# Minibinder design review: an archaeal dinitrogenase iron-molybdenum cofactor biosynthesis domain-containing protein

Target sequence: MRFAIAVSGIKVSGPGEAGEILVYDMDESSKLLESYENPALTVLTARGIAMIKSVIDKGVEKLVISGIGDHAFEYAAGRIELLNGHGMSRDEVLAKILKGELEQVKVASHRVGHHHTHS

Starting binder: PPSPETRRNLRNNARFAAVILDYIRFKLGARAARRLARAIRERARRGGATQQDIMDLVLELFPDDFDWDDFFS

Predicted structure:
């Protein structure tokens, strides 16, 4: 089983805003398998969906994030488990996730606020 | 040969197309996604399909399916 963490630096971040996505093997070592630049940063809109699609395509079953918009939440529901990492660092997530100590995200928390500019 | 910027833009446009096609398949089913894929391919043949072009095609093909203006805002 694989899980992913959306991060900006060492802090957990939102699916449309994170700079980097970290993919781990969910064994006892929590081995880092891959890190990659968040594809949400390359699209004009649907950013959370772009990120969530990218982790689903890598076989991720659990995704740790801080906040999520309505459309991304709807897309994720039934496809990938969302875990709440708000206010946590990557290392805090790693300490908690194997123990089942992270809460599921059950509702969208907010619409991601971005300046809607296209060129 | 195309510039690094042009190659990056083409890759990003293709990524966006894949995201939107997958979302349309999720919301409206495989037949709707195939209609959109055909429209994107036809647009691309005429000079490329930008992300804005793809958004415009969604609104043209599926105007009544839900509030696309809210989704794309």
């Amino acid at each position: 089983m694989r899980f992913a963490i959306a991060v900006s630096g060492i802090k957990v971040s939102g699916p449309g805003e994170a700079g980097e996505i970290l993919v781990y093997d969910m064994d006892e070592s929590s081995k880092l398998l891959e890190s990659y630049e968040n594809p949400a940063l390359t699209v004009l809109t649907a950013r959370g969906i772009a990120m969530i699609k990218s982790v689903i395509d890598k076989g991720v079953e659990k995704l740790v994030i801080s906040g999520i918009g309505d459309h991304a939440f709807e897309y994720a529901a039934g496809r990938i488990e969302l875990l709440n990492g708000h206010g946590m660092s990557r290392d805090e997530v790693l300490a908690k996730i194997l123990k089942g100590e992270l809460e599921q995200v059950k509702v969208a928390s907010h619409r991601v606020g971005h300046h809607h500019t296209h060129s | 040969p195309p510039s690094p910027e042009t190659r990056r833009n083409l890759r990003n446009n293709a990524r966006f197309a894949a995201v939107i096609l997958d979302y349309i398949r999720f919301k409206l089913g495989a037949r709707a996604a195939r209609r959109l894929a055909r429209a994107i391919r036809e647009r691309a043949r005429r000079g490329g399909a930008t992300q804005q072009d793809i958004m415009d095609l969604v609104l043209e093909l599926f105007p009544d399916d839900f509030d696309w203006d809210d989704f794309f805002s």

All structures here are computer models, and each effect on binding is predicted from them rather than measured.

## 1. D22S/F26Y/F71D/F72Y

With the starting binder as the template, D22S/F26Y/F71D/F72Y sharply decreases predicted affinity. The variant cannot be placed reliably, so only the old contacts offer clues. Binder Asp22 forms a salt bridge with target Arg79 and a hydrogen bond with Tyr75, while binder Phe71 rests against target Ala46, Ile49 and His71. Removing the first charge and putting another on that largely nonpolar patch could both be costly.

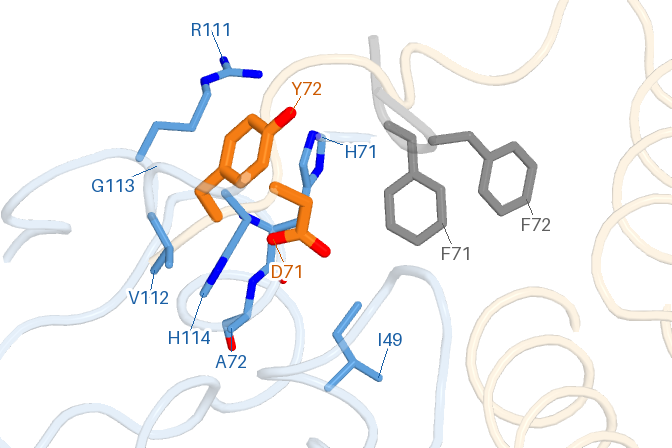
F71D/F72Y overlaid on the template's pose near target Ile49, His71 and Arg111, with old side chains gray, new ones orange and target residues blue. Each close-up shows one of several predicted models, with close polar atoms joined by dashes; a bond that most other predictions lack is treated as absent in the text.

## 2. R15F/V19D/D22S

Predicted affinity decreases greatly with R15F/V19D/D22S, and no dependable binding mode emerges. In the template, binder Val19 sits on target Ile49 and Ala50, where an aspartate would probably shed water without finding a partner. The other edits remove the binder groups that hydrogen-bond to target Thr42 and pair with target Arg79.

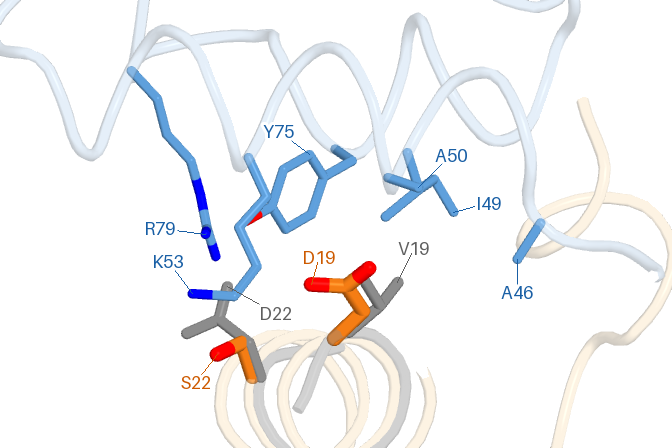
V19D/D22S overlaid on the template's pose beside target Ile49, Ala50, Tyr75 and Arg79.

## 3. Y23F/F26M/M55K/F66D

Y23F/F26M/M55K/F66D leaves predicted affinity about the same, so the template stays. Binder Phe23 keeps target Ile49 and adds His71 and Tyr75, and binder Asp22 gains a salt bridge to target Lys53. In exchange, binder Met26 holds target Glu74 and Tyr75 but not Arg79, and binder Lys55 gives up target Thr45. Binder Asp66 only grazes target His71. The gains and losses may cancel.

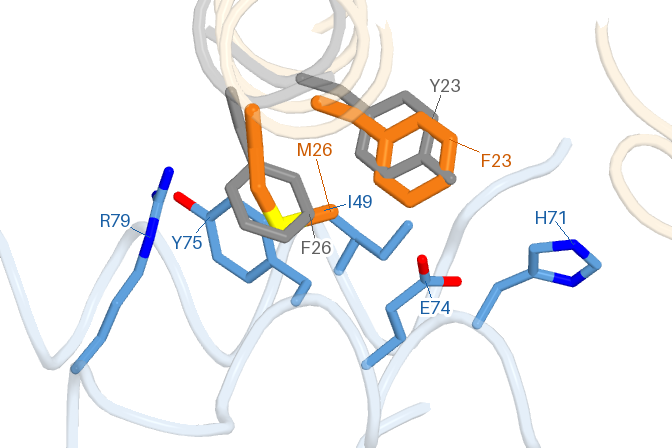
Y23F/F26M with target Ile49, His71, Glu74, Tyr75 and Arg79.

## 4. V19I/Q51F/D70S/F71H

V19I/Q51F/D70S/F71H brings a large decrease in predicted affinity and leaves the pose uncertain. Binder Gln51 normally hydrogen-bonds to the backbone of target Thr42 and Leu44, which a phenylalanine side chain cannot do. The binder's larger Ile19 may also crowd target Ile49 and Ala50, and its His71 is more polar than the ring it replaces. These effects cannot be separated.

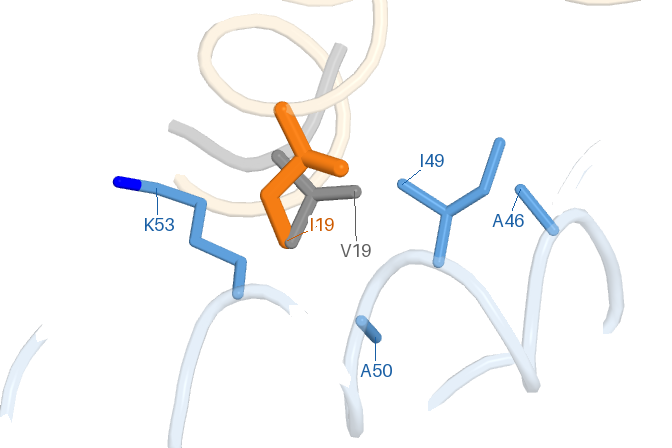
V19I beside target Ala46, Ile49, Ala50 and Lys53.

## 5. Q52L/F71L/S73L

With Q52L/F71L/S73L, predicted affinity decreases. Binder Leu52 gains contact with target Leu44, and binder Leu73 makes only glancing contacts. Binder Leu71 shows a backbone hydrogen bond to target Thr45 but loses the phenylalanine's packing against Ala46, Ile49 and His71. The new contacts apparently do not make up for the ring.

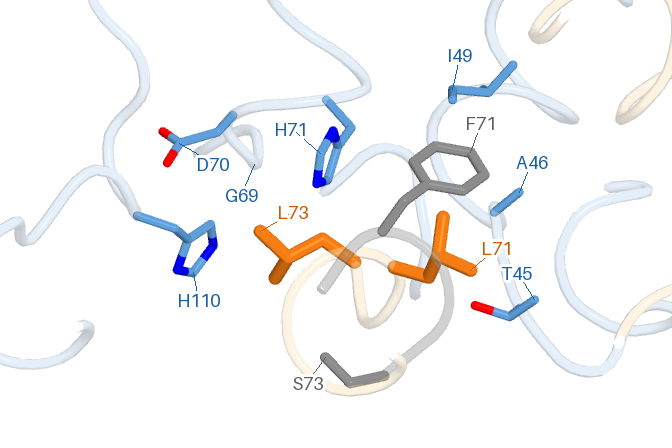
F71L/S73L near target Thr45, Ala46, Ile49 and His71.

## 6. R31D/D70S

R31D/D70S increases predicted affinity and becomes the template. Binder position 31, on helix 2, has no lasting target contact before or after. On helix 4, binder Ser70 gives up the aspartate's salt bridge to target Arg111 and just brushes His71. The contacts do not explain the gain, though they suggest that this bridge is dispensable.

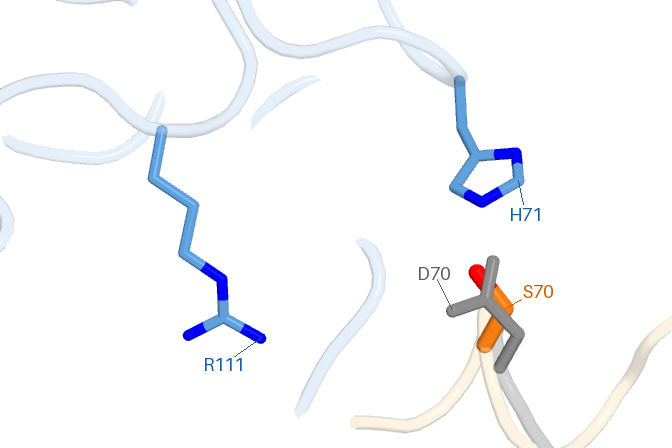
D70S with target His71 and Arg111.

## 7. Q52N/D64K/F66V

Against the new template, Q52N/D64K/F66V decreases predicted affinity. Binder position 52 still skims target Leu44, and position 64 stays out of contact. In the binder's loop, Val66 loses the phenylalanine's contact with target His71, and the backbone hydrogen bond between binder Phe72 and target Thr45 also disappears. The binder's C-terminal region may be less well seated.

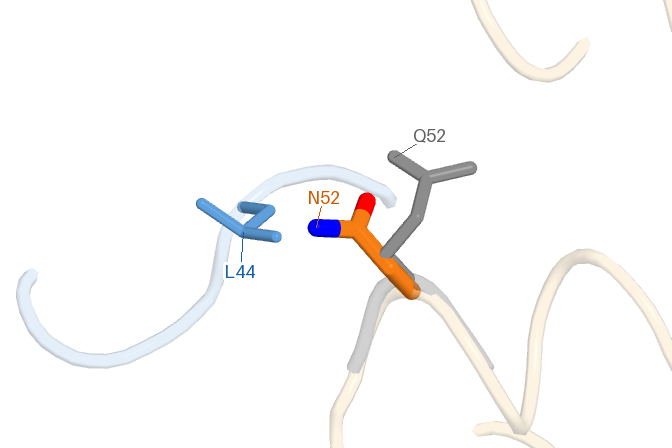
Q52N beside target Leu44.

## 8. N13A/I20M/I24V/Q52N

Predicted affinity increases with N13A/I20M/I24V/Q52N, and all four edits carry forward. Binder positions 13 and 24 make no stable target contact, while 20 and 52 still lightly touch target Ala46 and Leu44, respectively. The unedited binder Tyr23 gains contact with target Tyr75, so helix 1 may settle differently, perhaps helped by alanine's preference for helices. Q52N also appears in variant 7, leaving its own effect unclear.

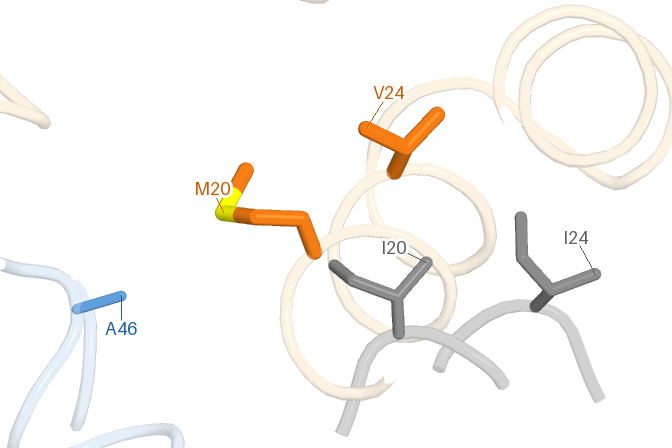
I20M/I24V near target Ala46.

## 9. F26I/Q51I

F26I/Q51I decreases predicted affinity steeply, and the model finds no trustworthy placement. In the template, binder Phe26 lies across target Glu74, Tyr75 and Arg79, a surface that the shorter, branched isoleucine may cover poorly. At binder position 51, isoleucine lacks the amide that bonds to the backbone of target Thr42 and Leu44. Either loss could be responsible.

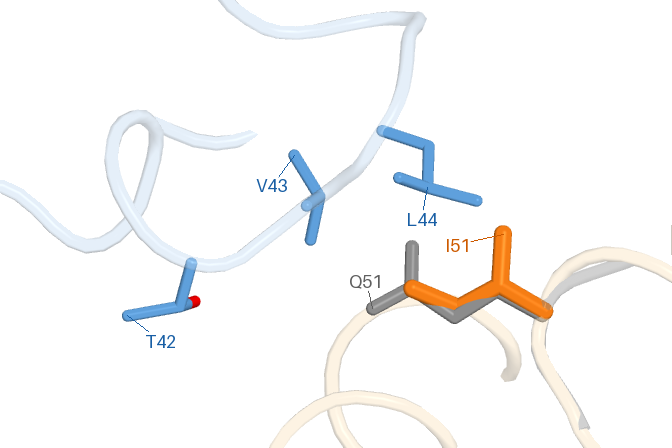
Q51I overlaid on the template's pose beside target Thr42, Val43 and Leu44.

## 10. R15W/F26W/S70G

Predicted affinity is essentially unchanged by R15W/F26W/S70G, and the edits are not kept. Binder Trp15 retains target Pro39 and trades the arginine's Val43 contact and Thr42 hydrogen bond for packing against Ala50, Lys53 and Ser54. Binder Trp26 keeps the phenylalanine's partners, Gly70 remains peripheral, and Met55 gains target Leu44. There seems to be room for a large ring at both helix 1 sites.

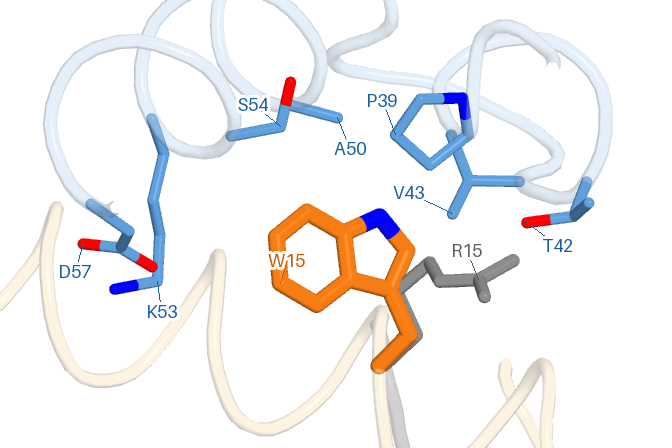
R15W among target Pro39, Thr42, Val43, Ala50, Lys53 and Ser54.

## 11. R15S/F16M/F26I

R15S/F16M/F26I produces a large decrease in predicted affinity. Binder Ser15 loses target Pro39 and Thr42, and binder Ile26 loses target Glu74, although binder Lys27 now leans on it. Binder Met16 preserves contact with target Val43 and Thr45. Elsewhere, the binder's Asn12 and Asp22 stop packing against target Thr42 and Lys53, respectively, and its Phe72 loses the backbone hydrogen bond, suggesting a general loosening.

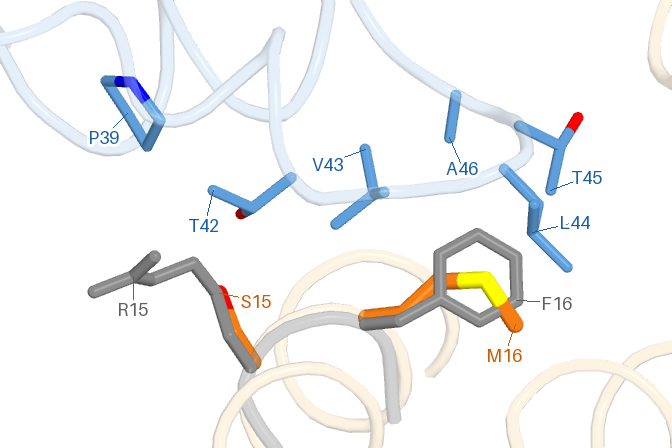
F16M/R15S with target Pro39, Thr42, Val43 and Thr45.

## 12. N12D/R15K/S70G/F72R

With N12D/R15K/S70G/F72R, predicted affinity decreases strongly. Binder Lys15 keeps the arginine's charge but none of its contacts, implying that charge alone is insufficient there. Binder Asp12 hardly reaches target Thr42. Target Thr45 loses binder Met55 and is only grazed by binder Arg72. A new contact between binder Phe16 and target Leu44 does not appear to compensate.

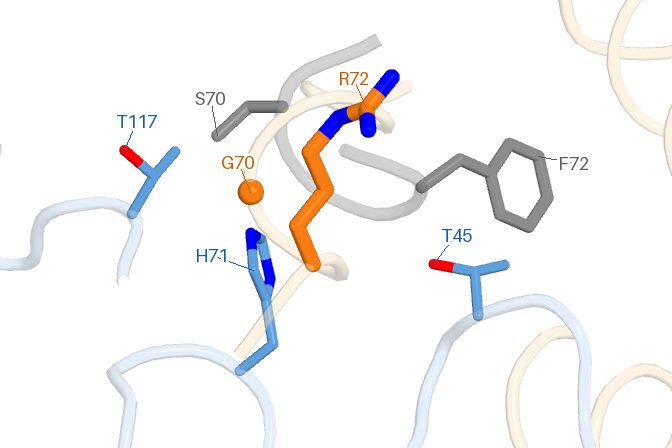
F72R/S70G near target Thr45, His71 and Thr117, with the template overlaid on the variant's pose.

## 13. F26I/N52M/F72V

A marked decrease in predicted affinity follows F26I/N52M/F72V. Binder Ile26 again misses target Glu74, and binder Val72 scarcely meets target Thr45. Binder Phe71 comes off target Ile49 and His71, and binder Tyr23 off target Tyr75. Binder Met52 does settle against target Leu44, and new hydrogen bonds form to target Glu74, His71 and Thr45, but these seem a poor exchange for aromatic packing.

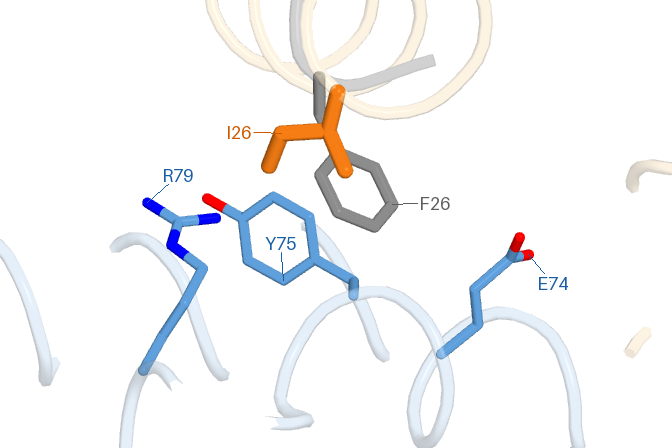
F26I against target Glu74, Tyr75 and Arg79.

## 14. F16Y/K27R/A33E

F16Y/K27R/A33E increases predicted affinity and is adopted as the template. Binder Tyr16 keeps its ring against target Val43 and Thr45 and adds a hydrogen bond to Thr45, while binder Phe72 loses its backbone bond to that residue. Binder Arg27 maintains the salt bridge to target Glu74, and binder Glu33 makes no persistent contact. The tyrosine hydroxyl is a plausible source of the gain, but it is not tested alone.

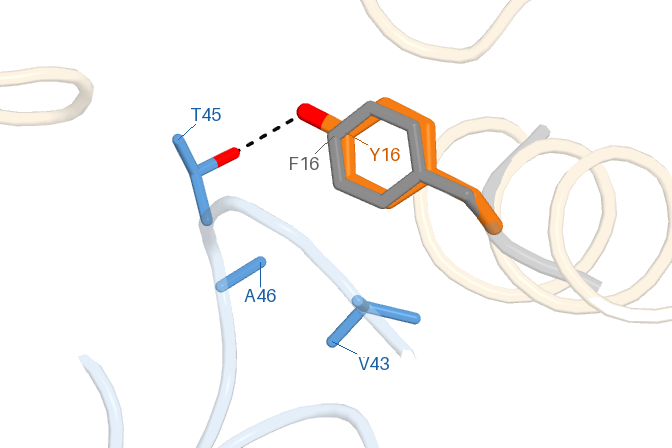
F16Y beside target Val43, Thr45 and Ala46.

## 15. N12T/F66L

Predicted affinity decreases sharply with N12T/F66L. Binder Thr12 still meets target Thr42, binder Leu66 loses a faint contact with target His71, and binder Tyr23 parts from target Tyr75. These small changes do not readily explain so large an effect. Since variant 3 tolerates replacing binder Phe66, the branched threonine may be disturbing helix 1, although the templates differ.

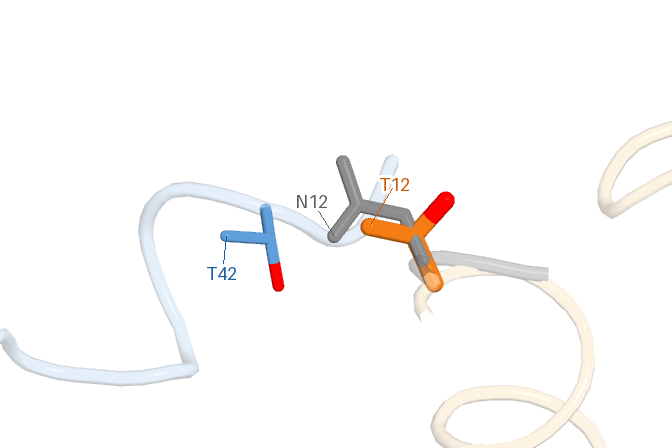
N12T beside target Thr42.

## 16. N12Y/Y16T/V19I/F66N

N12Y/Y16T/V19I/F66N greatly decreases predicted affinity, with no credible complex to inspect. Binder Thr16 removes the ring that covers target Val43 and Thr45, while binder Tyr12 and Ile19 add bulk beside target Thr42 and Ala50. A poorer fit along helix 1 seems more likely than a large cost from the marginal contact at binder position 66.

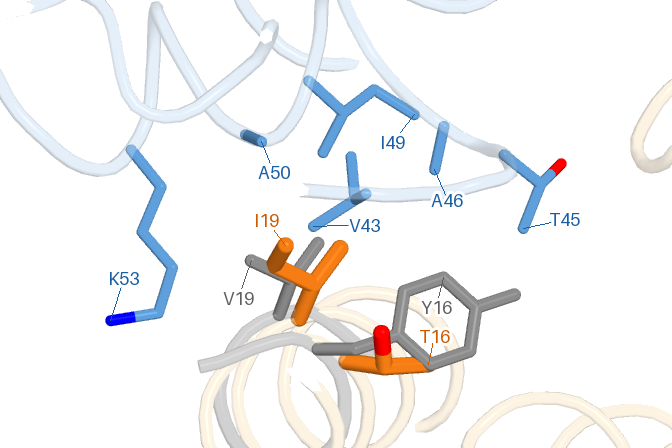
V19I/Y16T near target Val43, Thr45, Ile49 and Ala50.

## 17. A18E/R27Y/F66W/F71Y

For A18E/R27Y/F66W/F71Y, the decrease in predicted affinity is large, and the binding mode is unresolved. Binder Tyr27 cannot form the salt bridge to target Glu74, and binder Tyr71 may push a hydroxyl against nonpolar target Ala46 and Ile49. The other edits enlarge binder residues that previously just reached target Lys53 and His71, so crowding is also possible.

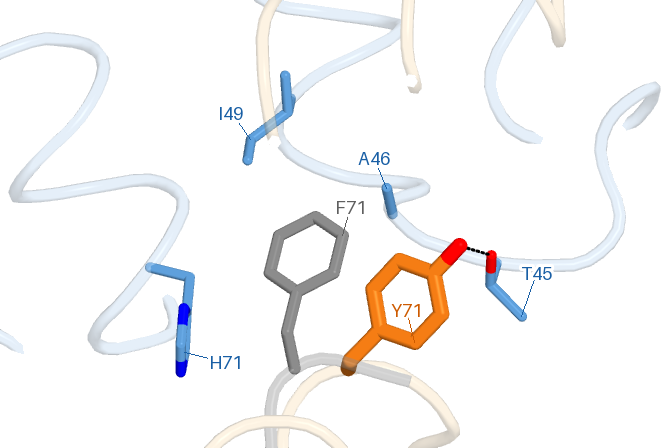
F71Y with target Thr45, Ala46, Ile49 and His71.

## 18. F26N/Q51K/F71L

F26N/Q51K/F71L decreases predicted affinity by a wide margin and yields no reliable pose. The binder loses the ring that covers target Glu74 and Tyr75 and the one that covers Ala46, Ile49 and His71. Its Lys51 is probably also a poor substitute for a neutral amide against the backbone of target Thr42 and Leu44.

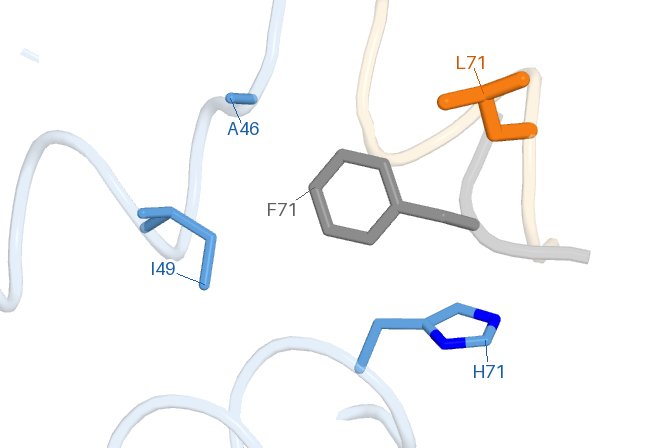
F71L beside target Ala46, Ile49 and His71.

## The best design and what the target wants

Variant 14 is the best design, with a large increase in predicted affinity over the start. It carries R31D/D70S, N13A/I20M/I24V/Q52N and F16Y/K27R/A33E.

Final binder: PPSPETRRNLRNAARYAAVMLDYVRFRLGADAERRLARAIRERARRGGATQNDIMDLVLELFPDDFDWDSFFS

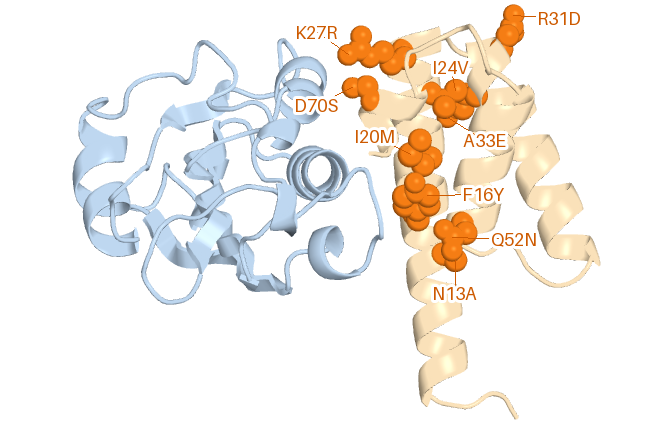
The final complex, with the target pale blue, the binder pale orange and side chains that differ from the start as orange spheres.

The predictions favor a binder that combines close packing with hydrogen bonds along target Thr42 to Thr45. Binder Gln51 supplies an amide for the exposed backbone, and binder Tyr16 supplies both a ring and a hydrogen bond. Binder Asn12 and Arg15 meet target Thr42, while binder Met55 and Phe72 give target Thr45 hydrophobic cover. Position 15 appears to accept tryptophan as an alternative, whereas variants with serine, lysine or phenylalanine there fare poorly.

Against the target's helices, the predictions favor a compact valine at binder position 19, facing target Ala50, and aromatic rings at binder positions 23, 26 and 71, covering target Ala46, Ile49, His71, Glu74 and Tyr75. Position 26 tolerates methionine or tryptophan in the combinations tried, but every variant that replaces binder Val19, Gln51 or Phe71 decreases predicted affinity. Complementary charges complete the interface, with binder Asp22 facing target Arg79 and binder Arg27 facing target Glu74.

Because every variant combines edits, these preferences are inferences. On balance, the predictions favor keeping the central contacts, making conservative changes among them and exploring positions at or beyond the interface edge. They argue against putting charge on the nonpolar patch, replacing the binder's Gln51 amide, or exchanging its interface rings for short, branched side chains.